# A nanobody against a bacterial nucleotidyltransferase family protein

A phenylalanine on a surface loop sits at the heart of this site, its ring surrounded by nanobody side chains. It belongs to the target, a nucleotidyltransferase family protein from an Ignavibacteria bacterium. Every structure and binding effect described here comes from a prediction model, with no laboratory test behind it.

Target: MTEELDTLRRVVGKLEEGGFNYMLTGSMAMGFYSIPRMTRHSDIVIVLSDKDIGKFVRLFEEDFFVDEYMVRESWNSKLMFNIFDKKSLFKIDFIIMQNENYEVLKFERKRRFTFEGFEINVISIEDLIVSKLFWARNSESQSS

Starting nanobody: EVQLVESGGGLVQAGGSLRLSCVASGIITEHHLMAWYRQPPGNERDWVATINRDKLTYADSVKGRFTVSRDNAKNTLYLQMNSLEPEDTATYYCWDARTEIWGQGTLVTVSS

Folding the sequences together gives this model.
């Protein structure tokens, strides 16, 4: 098991222990659909309420760099925040799920994978492709 | 451009003290997460201490002996190491979470 997958396994374990609703997205998710990627981070969409921020921080703070101030600021501004595995420094970017129809549908379509002895929720291949197309289109039309 | 430069390492006898410095160039802002790591010879890099605003945290192996601090006016992170043991022998690195950069390291050797 690679260092990145071990970090991801431990993150997923903590999220499930704490009862958080989440799904893996981005380049790491492409690897679960047999598209090999080299990446220095994982992207996870998380459902996170204000009252659960303290619980989230306590679940991660022993093994991960997590800044409660930054989590609260990112929650207030509807942005993303990150944490770092203290051991590997592999980065996890948490994207706070917005309550929009398509975002909810993506969560409803998430797929459950069993991989190297752990289970993980992953964005569907259809929604992953759509998100990659929007990302590529925005980059080409705006600055590239 | 941000760079981190560690200094203050050297040879010290067991029971001794050293203070390490990590000077940041460029725009390192005053109240973000920075950490000290160490890599013992032939081993993986281990977390030592973290400073985040007013919160200081330490690995169990150094708690009570090491103190992390920051001088915002000098853009410098410090690690005060007391009661040094041979097991503290390592190359010490500072790391900045916002920029995700490492310093080049400073070697600390603790002899018995």
């Amino acid at each position: 098991m690679t260092e990145e997958l071990d970090t991801l396994r431990r993150v997923v374990g903590k999220l499930e222990e704490g009862g958080f609703n989440y799904m893996l997205t981005g380049s790491m998710a492409m690897g679960f659909y047999s598209i090999p990627r080299m990446t220095r981070h994982s992207d996870i969409v998380i459902v996170l309420s204000d009252k659960d921020i303290g619980k989230f921080v306590r679940l991660f703070e022993e093994d991960f760099f997590v800044d409660e101030y930054m989590v609260r600021e990112s929650w207030n501004s509807k942005l993303m925040f990150n944490i770092f595995d203290k051991k590997s420094l592999f980065k996890i970017d948490f994207i706070i799920m917005q309550n929009e129809n398509y975002e909810v549908l993506k969560f409803e379509r998430k797929r459950r994978f069993t991989f190297e002895g752990f289970e993980i929720n992953v964005i569907s291949i259809e929604d992953l492709i759509v998100s990659k197309l929007f990302w590529a289109r925005n980059s080409e039309s705006q600055s590239s | 451009e941000v760079q981190l430069v560690e200094s203050g390492g050297g040879l010290v006898q067991a029971g001794g003290s050293l203070r390490l410095s990590c000077v940041a160039s460029g725009i390192i802002t005053e109240h973000h997460l920075m950490a000290w790591y160490r890599q013992p010879p032939g081993n993986e890099r281990d977390w030592v201490a973290t400073i985040n605003r007013d919160k200081l945290t330490y690995a169990d192996s150094v708690k009570g002996r090491f103190t992390v601090s920051r001088d915002n006016a000098k853009n410098t992170l410090y690690l005060q190491m007391n009661s040094l043991e041979p097991e503290d022998t390592a190359t010490y690195y500072c790391w900045d979470a916002r920029t995700e950069i490492w310093g080049q390291g400073t070697l600390v050797t603790v002899s018995s």

Numbering runs sequentially along each chain, with no antibody scheme. The ring is target Phe65, initially contacted by binder Leu33, Ala35, Tyr37, Trp47, Thr50 and Trp95. Nearby, the target offers greasy Phe84 and Leu89, acidic Glu61 and Asp67, and basic Lys86 and Lys91.

Below, edited residues are the binder's, and the partners they touch are the target's. Each variant is built on and compared with the baseline, the best design so far.

## p.Ala97Val/p.Arg98Phe

In CDR3, Ala97 grazes Phe84 and Arg98 has no steady partner. With both edits, the binder is a stronger predicted hit than the start and becomes the baseline. Val97 rests against Phe65 and Phe84, while Phe98 spreads across Val66, Asp67, Met70, Asn82 and Phe84. Together they probably bury more of this largely nonpolar patch.

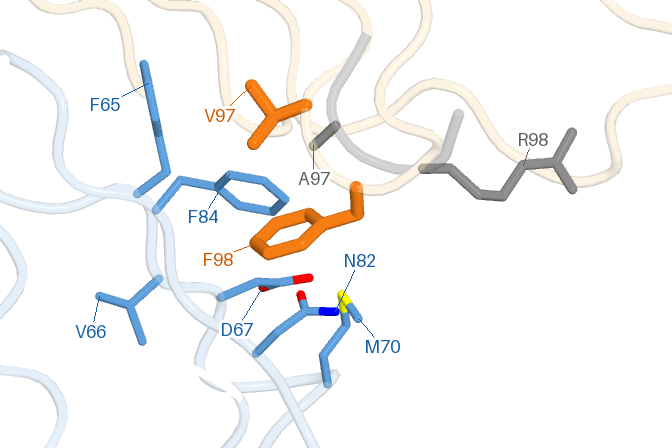
Edits p.Ala97Val/p.Arg98Phe near target Phe65, Met70 and Phe84, with old side chains gray, new ones orange and target residues blue. The close-ups each come from a single predicted structure, whose polar contacts are dashed; some don't hold up in repeat predictions, and the text doesn't count them.

## p.His32Trp/p.Lys55Leu/p.Glu100Asp

His32 in CDR1 hydrogen-bonds to Asp67, Lys55 in CDR2 pairs with Glu61, and Glu100 in CDR3 leans on Phe84 and pairs with Lys91. These edits render the binder far less potent in the prediction. No reliable pose emerges, perhaps because leucine cannot form a salt bridge and aspartate has less reach.

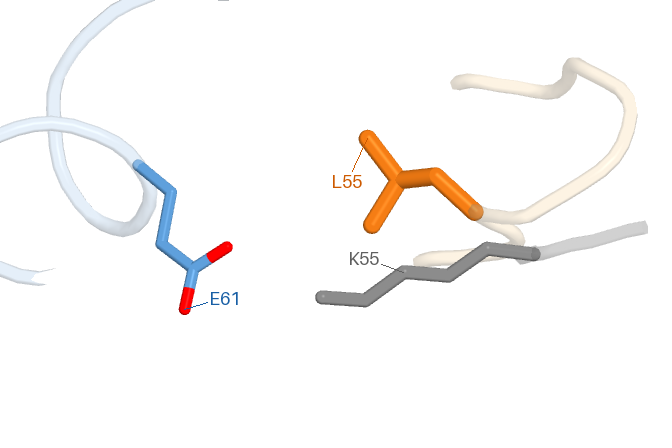
Edit p.Lys55Leu near target Glu61, overlaid on the earlier design's pose.

## p.Glu30Arg/p.Val97Ala/p.Phe98Tyr

Glu30 in CDR1 has no regular partner, whereas Val97 and Phe98 cover the patch around Phe84. Swapping in these edits is expected to leave a much weaker binder. Its placement is uncertain, but less bulk at 97 and a hydroxyl at 98 may suit the patch poorly.

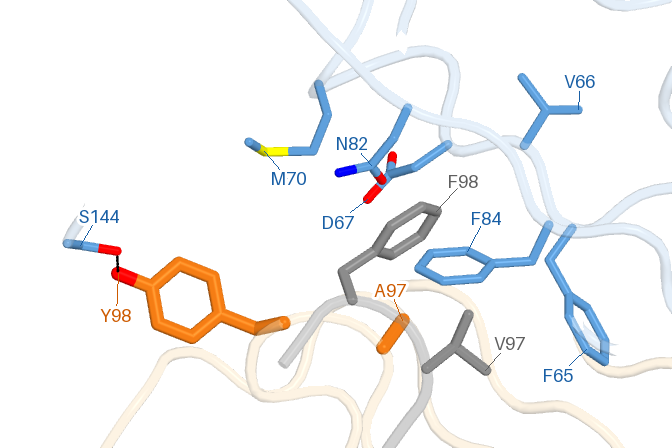
Edits p.Val97Ala/p.Phe98Tyr near target Phe65, Met70 and Phe84.

## p.His32Lys/p.Arg53Met/p.Lys55Asn/p.Phe98Trp

His32 bonds to Asp67, as does CDR2's Arg53, which also touches Tyr69. Lys55 pairs with Glu61, and Phe98 lies over Met70 and Phe84. This variant is a far weaker predicted hit, with no dependable pose. Stripping positive charge from CDR2, which faces acids, is one plausible cause.

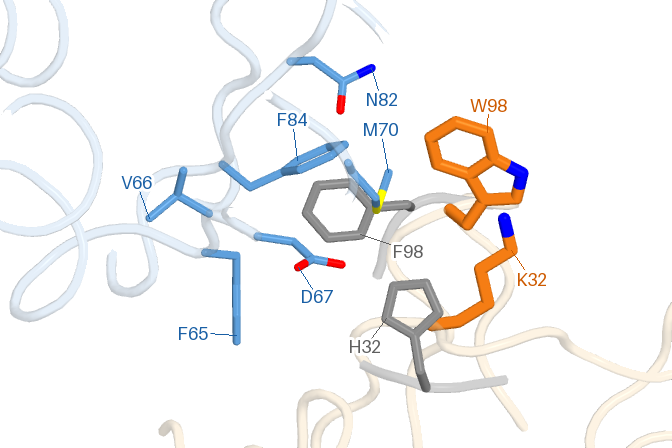
Edits p.His32Lys/p.Phe98Trp near target Asp67, Met70 and Phe84.

## p.His32Tyr/p.Val97Met/p.Glu100Met

His32 meets Asp67, Val97 touches Phe65 and Phe84, and Glu100 pairs with Lys91. The edits make the binder much less potent in the model, which cannot place it confidently. Methionine cannot pair with lysine, and may be too long at 97.

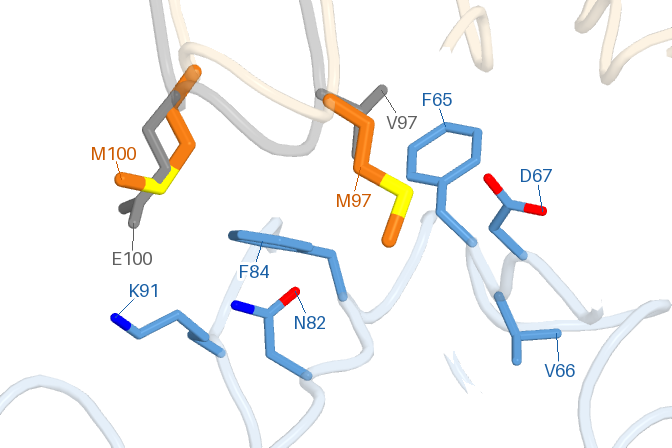
Edits p.Val97Met/p.Glu100Met near target Phe65, Phe84 and Lys91.

## p.Arg53Lys/p.Phe98Asn

Arg53 engages Asp67 and Tyr69, and Phe98 covers Met70 and Phe84. Swapping in this pair leaves a far weaker predicted binder without a trustworthy pose. Lysine keeps the charge, so the small, polar asparagine is the more obvious suspect, though neither is tested alone.

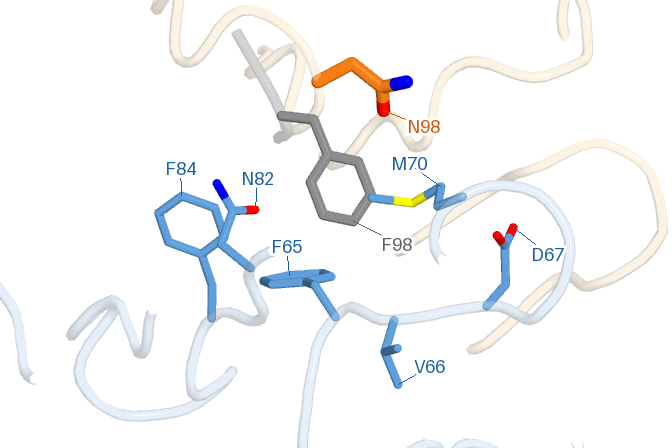
Edit p.Phe98Asn near target Val66, Met70 and Phe84.

## p.Thr29Ile/p.Glu30Gly/p.Thr50Asp

Thr29 and Glu30 in CDR1 make no lasting contact, while Thr50 in CDR2 touches Phe65. The variant is a stronger predicted hit and becomes the baseline.

Asp50 keeps Phe65 and adds a salt bridge to Lys86, and binder Asn52 gains a hydrogen bond to the Val66 backbone. Binder Phe98, however, lets go of Val66, Asn82 and Phe84. Ile29 and Gly30 stay off the target, so the new charge pair is a likely, though unisolated, contributor.

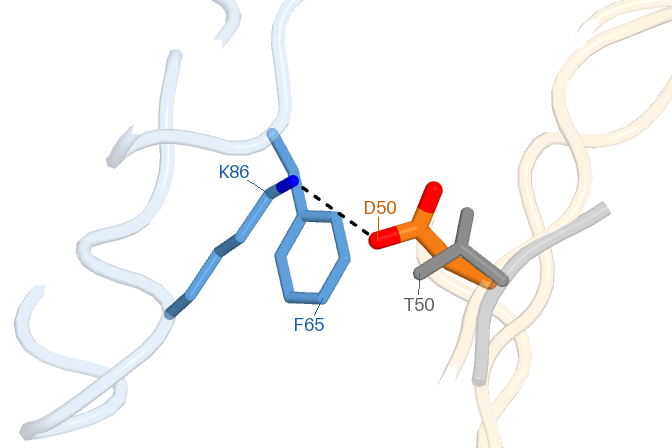
Edit p.Thr50Asp near target Phe65 and Lys86.

## p.Asp50Thr/p.Phe98Arg/p.Glu100Gln

Asp50 pairs with Lys86, Phe98 touches Met70, and Glu100 pairs with Lys91. These edits render the binder far less potent by prediction. Thr50 and Gln100 keep their packing but lose the salt bridges, Arg98 finds no partner, and binder Val97 slips off Phe65. Packing alone apparently cannot replace those charge pairs.

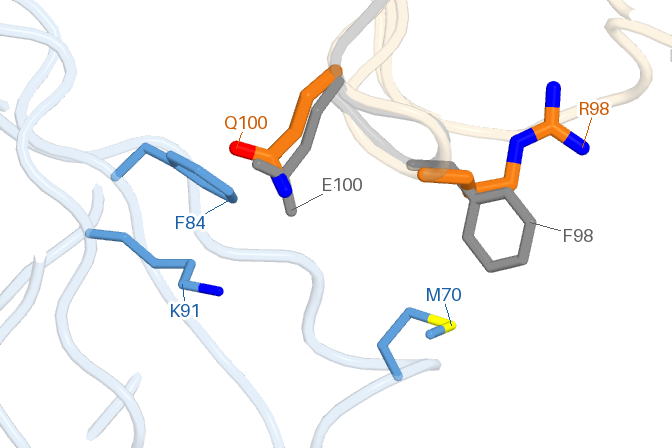
Edits p.Phe98Arg/p.Glu100Gln near target Met70, Phe84 and Lys91.

## p.Leu33Ile/p.Asp50Gly

Leu33 in CDR1 lies against Phe65 and Val66, and Asp50 spans Phe65 and Lys86. Swapping in these edits is predicted to leave a much weaker binder. Ile33 keeps its neighbours and adds Asp67, but Gly50 loses both of its partners, which probably explains more of the drop.

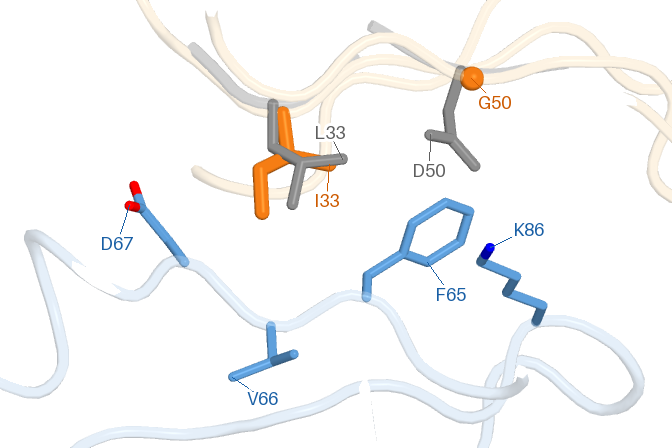
Edits p.Leu33Ile/p.Asp50Gly near target Phe65, Val66, Asp67 and Lys86.

## p.Asn52Val/p.Arg53Lys/p.Val97Leu

Asn52 in CDR2 bonds to the Val66 backbone, Arg53 rests on Tyr69, and Val97 touches Phe65 and Phe84. The result is a far weaker predicted hit with no settled pose. Valine's side chain cannot hydrogen-bond, and leucine may fit awkwardly against the rings.

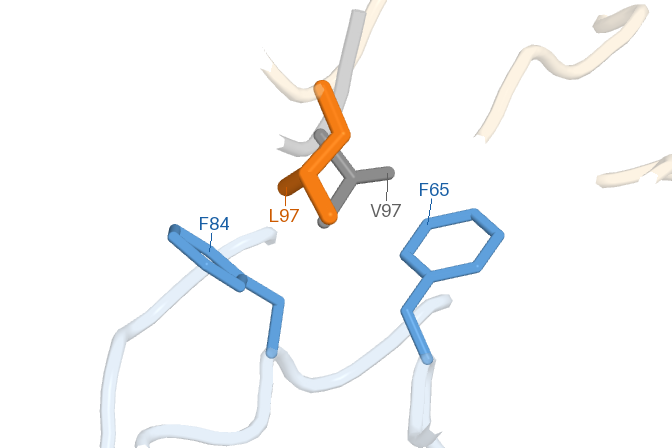
Edit p.Val97Leu near target Phe65 and Phe84.

## p.Leu33Ile/p.Asp50Phe/p.Lys55Thr/p.Val97Ala

Leu33, Asp50 and Val97 all contact Phe65, while Asp50 and Lys55 pair with Lys86 and Glu61. The edits make the modelled binder far less potent, and its position is unclear. Giving up those salt bridges while reshaping the Phe65 pocket is probably too disruptive.

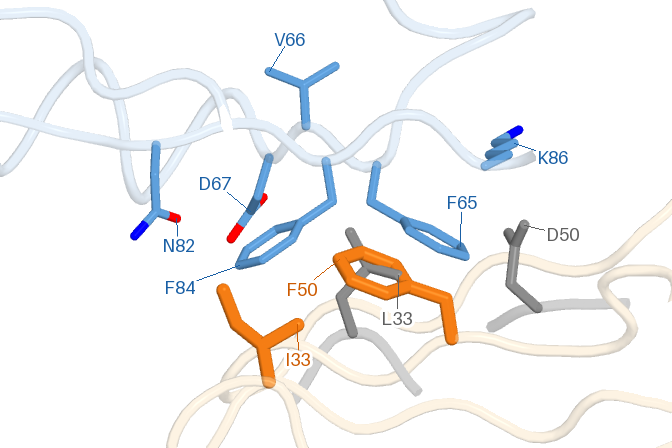
Edits p.Leu33Ile/p.Asp50Phe near target Phe65, Val66 and Lys86.

## p.Asn52Tyr/p.Lys55Asn/p.Thr57Asp

Along CDR2, Asn52 holds the Val66 backbone, Lys55 pairs with Glu61, and Thr57 brushes Lys86. Swapping in this set is expected to leave a much weaker binder, and no convincing pose appears. An extra acid near Lys86 seemingly cannot offset the changes at 52 and 55.

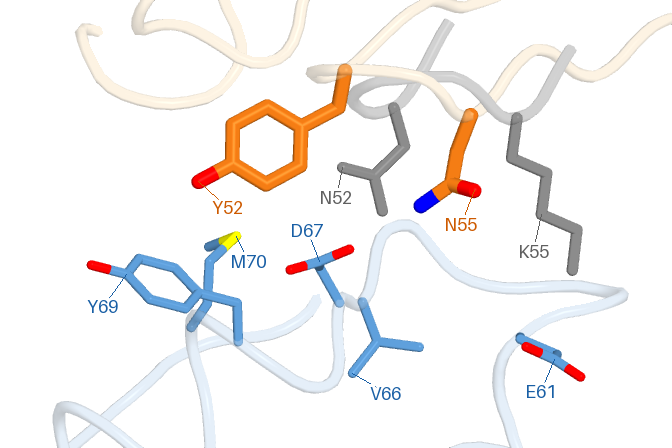
Edits p.Asn52Tyr/p.Lys55Asn near target Glu61, Val66 and Asp67.

## p.Leu33Gly/p.Asp50Pro/p.Thr57Ile

Leu33 and Asp50 flank Phe65, with Asp50 bound to Lys86 and Thr57 just reaching it. This binder is a far weaker predicted hit and cannot be placed reliably. Glycine removes a wall of the pocket, and proline drops the charge and may distort the backbone.

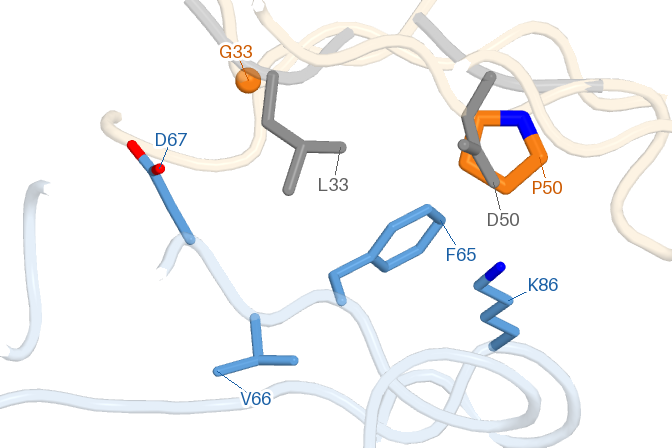
Edits p.Leu33Gly/p.Asp50Pro near target Phe65 and Lys86, overlaid on the earlier design's pose.

## p.Asp50Gln/p.Lys55Leu/p.Thr57Ile/p.Val97Leu

Asp50 and Lys55 pair with Lys86 and Glu61, Thr57 skims Lys86, and Val97 contacts Phe65 and Phe84. The edits render the binder much less potent in the prediction.

Gln50 still touches Phe65 but offers Lys86 only a hydrogen bond. Leu55 and Ile57 find no partners, and Leu97 keeps only Phe84. Binder Asn52 and Phe98 also lose Val66 and Met70, respectively. These losses seem to outweigh relief of a like-charge approach between binder Glu44 and target Glu3.

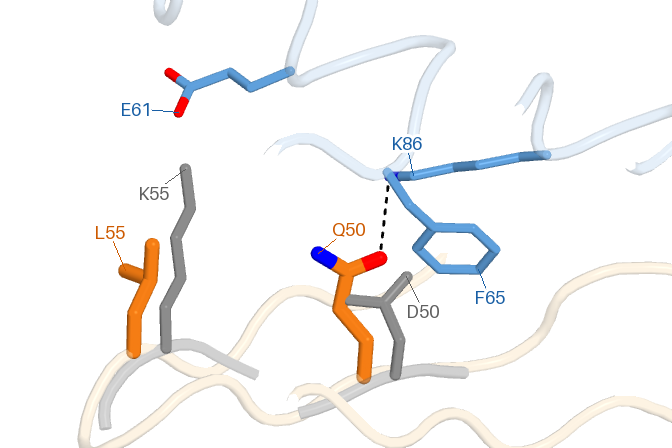
Edits p.Asp50Gln/p.Lys55Leu near target Glu61, Phe65 and Lys86.

## p.Leu33Phe/p.Asp50Ser/p.Val97Pro/p.Glu100Asp

Leu33 and Val97 border Phe65, while Asp50 and Glu100 pair with Lys86 and Lys91. Swapping in these edits leaves a far weaker predicted binder with an uncertain pose. Crowding around Phe65, a kinked CDR3 and weaker charge pairing could each contribute.

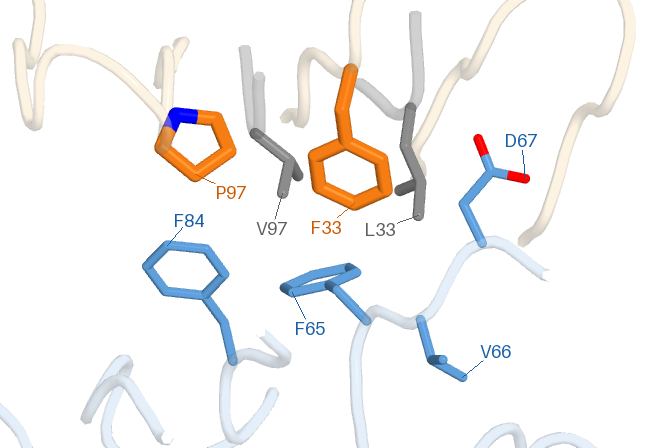
Edits p.Leu33Phe/p.Val97Pro near target Phe65, Val66 and Phe84.

## p.Ala35Leu/p.Thr57Gly/p.Glu100Asn

Ala35 in CDR1 sits against Phe65, Thr57 grazes Lys86, and Glu100 engages Phe84 and Lys91. The variant is a much weaker predicted hit, lacking a reliable pose. Leucine may take up room the ring needs, and asparagine cannot form the salt bridge.

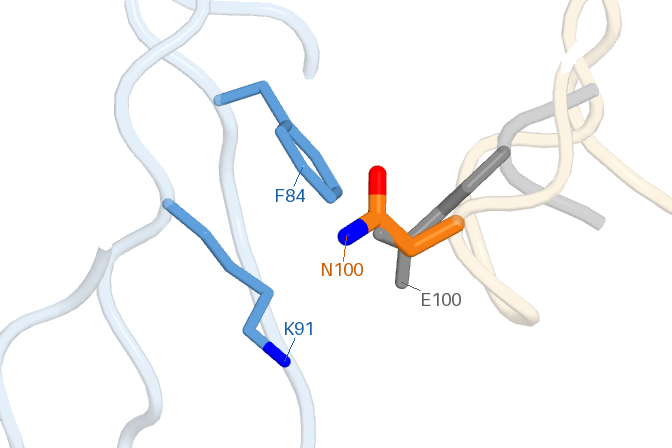
Edit p.Glu100Asn near target Phe84 and Lys91.

## p.His31Asn/p.Asp54Glu/p.Thr57Ser/p.Trp95Val

His31 in CDR1 and Asp54 in CDR2 have no steady partners, and Thr57 brushes Lys86. Trp95 in CDR3 contacts Phe65, Phe84 and Leu89. These edits render the binder more potent in the prediction, making it the baseline.

Asn31 and Glu54 stay clear of the target, Ser57 still skims Lys86, and Val95 loses the tryptophan's contacts. Meanwhile binder Phe98 picks up Phe65, Val66 and Asn82. A smaller residue at 95 may let CDR3 settle better, but the contacts do not fully explain the gain.

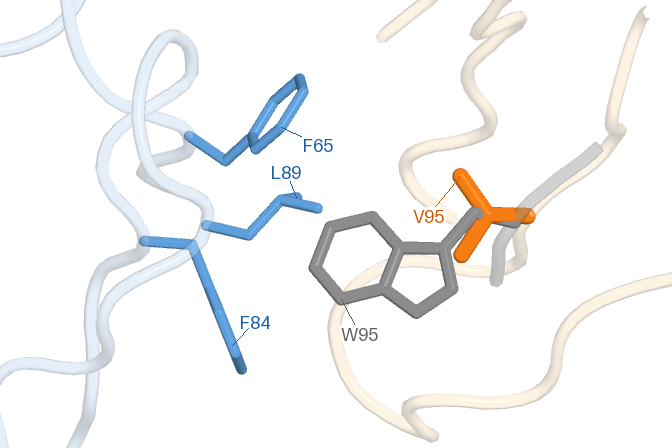
Edit p.Trp95Val near target Phe65, Phe84 and Leu89.

## The resulting design

That last variant is the best overall, with a confidently modelled interface and far better predicted binding than the start. It carries p.Thr29Ile/p.Glu30Gly/p.His31Asn/p.Thr50Asp/p.Asp54Glu/p.Thr57Ser/p.Trp95Val/p.Ala97Val/p.Arg98Phe.

Final nanobody: EVQLVESGGGLVQAGGSLRLSCVASGIIIGNHLMAWYRQPPGNERDWVADINREKLSYADSVKGRFTVSRDNAKNTLYLQMNSLEPEDTATYYCVDVFTEIWGQGTLVTVSS

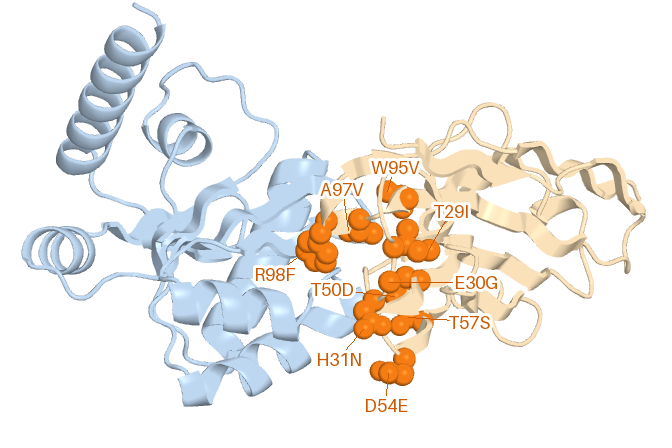
The whole final complex, with the target pale blue, the binder pale orange and side chains that differ from the start as orange spheres.

## What this target wants

The predictions favor a snug, mostly nonpolar pocket for target Phe65, lined by binder Leu33, Ala35, Tyr37, Trp47, Val97 and Phe98. A compact branched side chain at 97 and a plain aromatic ring at 98 also cover target Phe84, while binder Tyr37 and Trp102 cover target Leu89. Position 95 does not appear to need a large ring.

Around that core, they favor complementary charges: binder Asp50 for target Lys86, Glu100 for Lys91, Lys55 for Glu61 and Arg53 for Asp67. Binder Asn52 adds a hydrogen bond to the target's backbone.

The models argue against removing those charges, shortening Glu100, making 98 more polar, or putting glycine, proline or extra bulk into the pocket. Since edits always come in groups, these are patterns across variants, and no single edit's effect is established.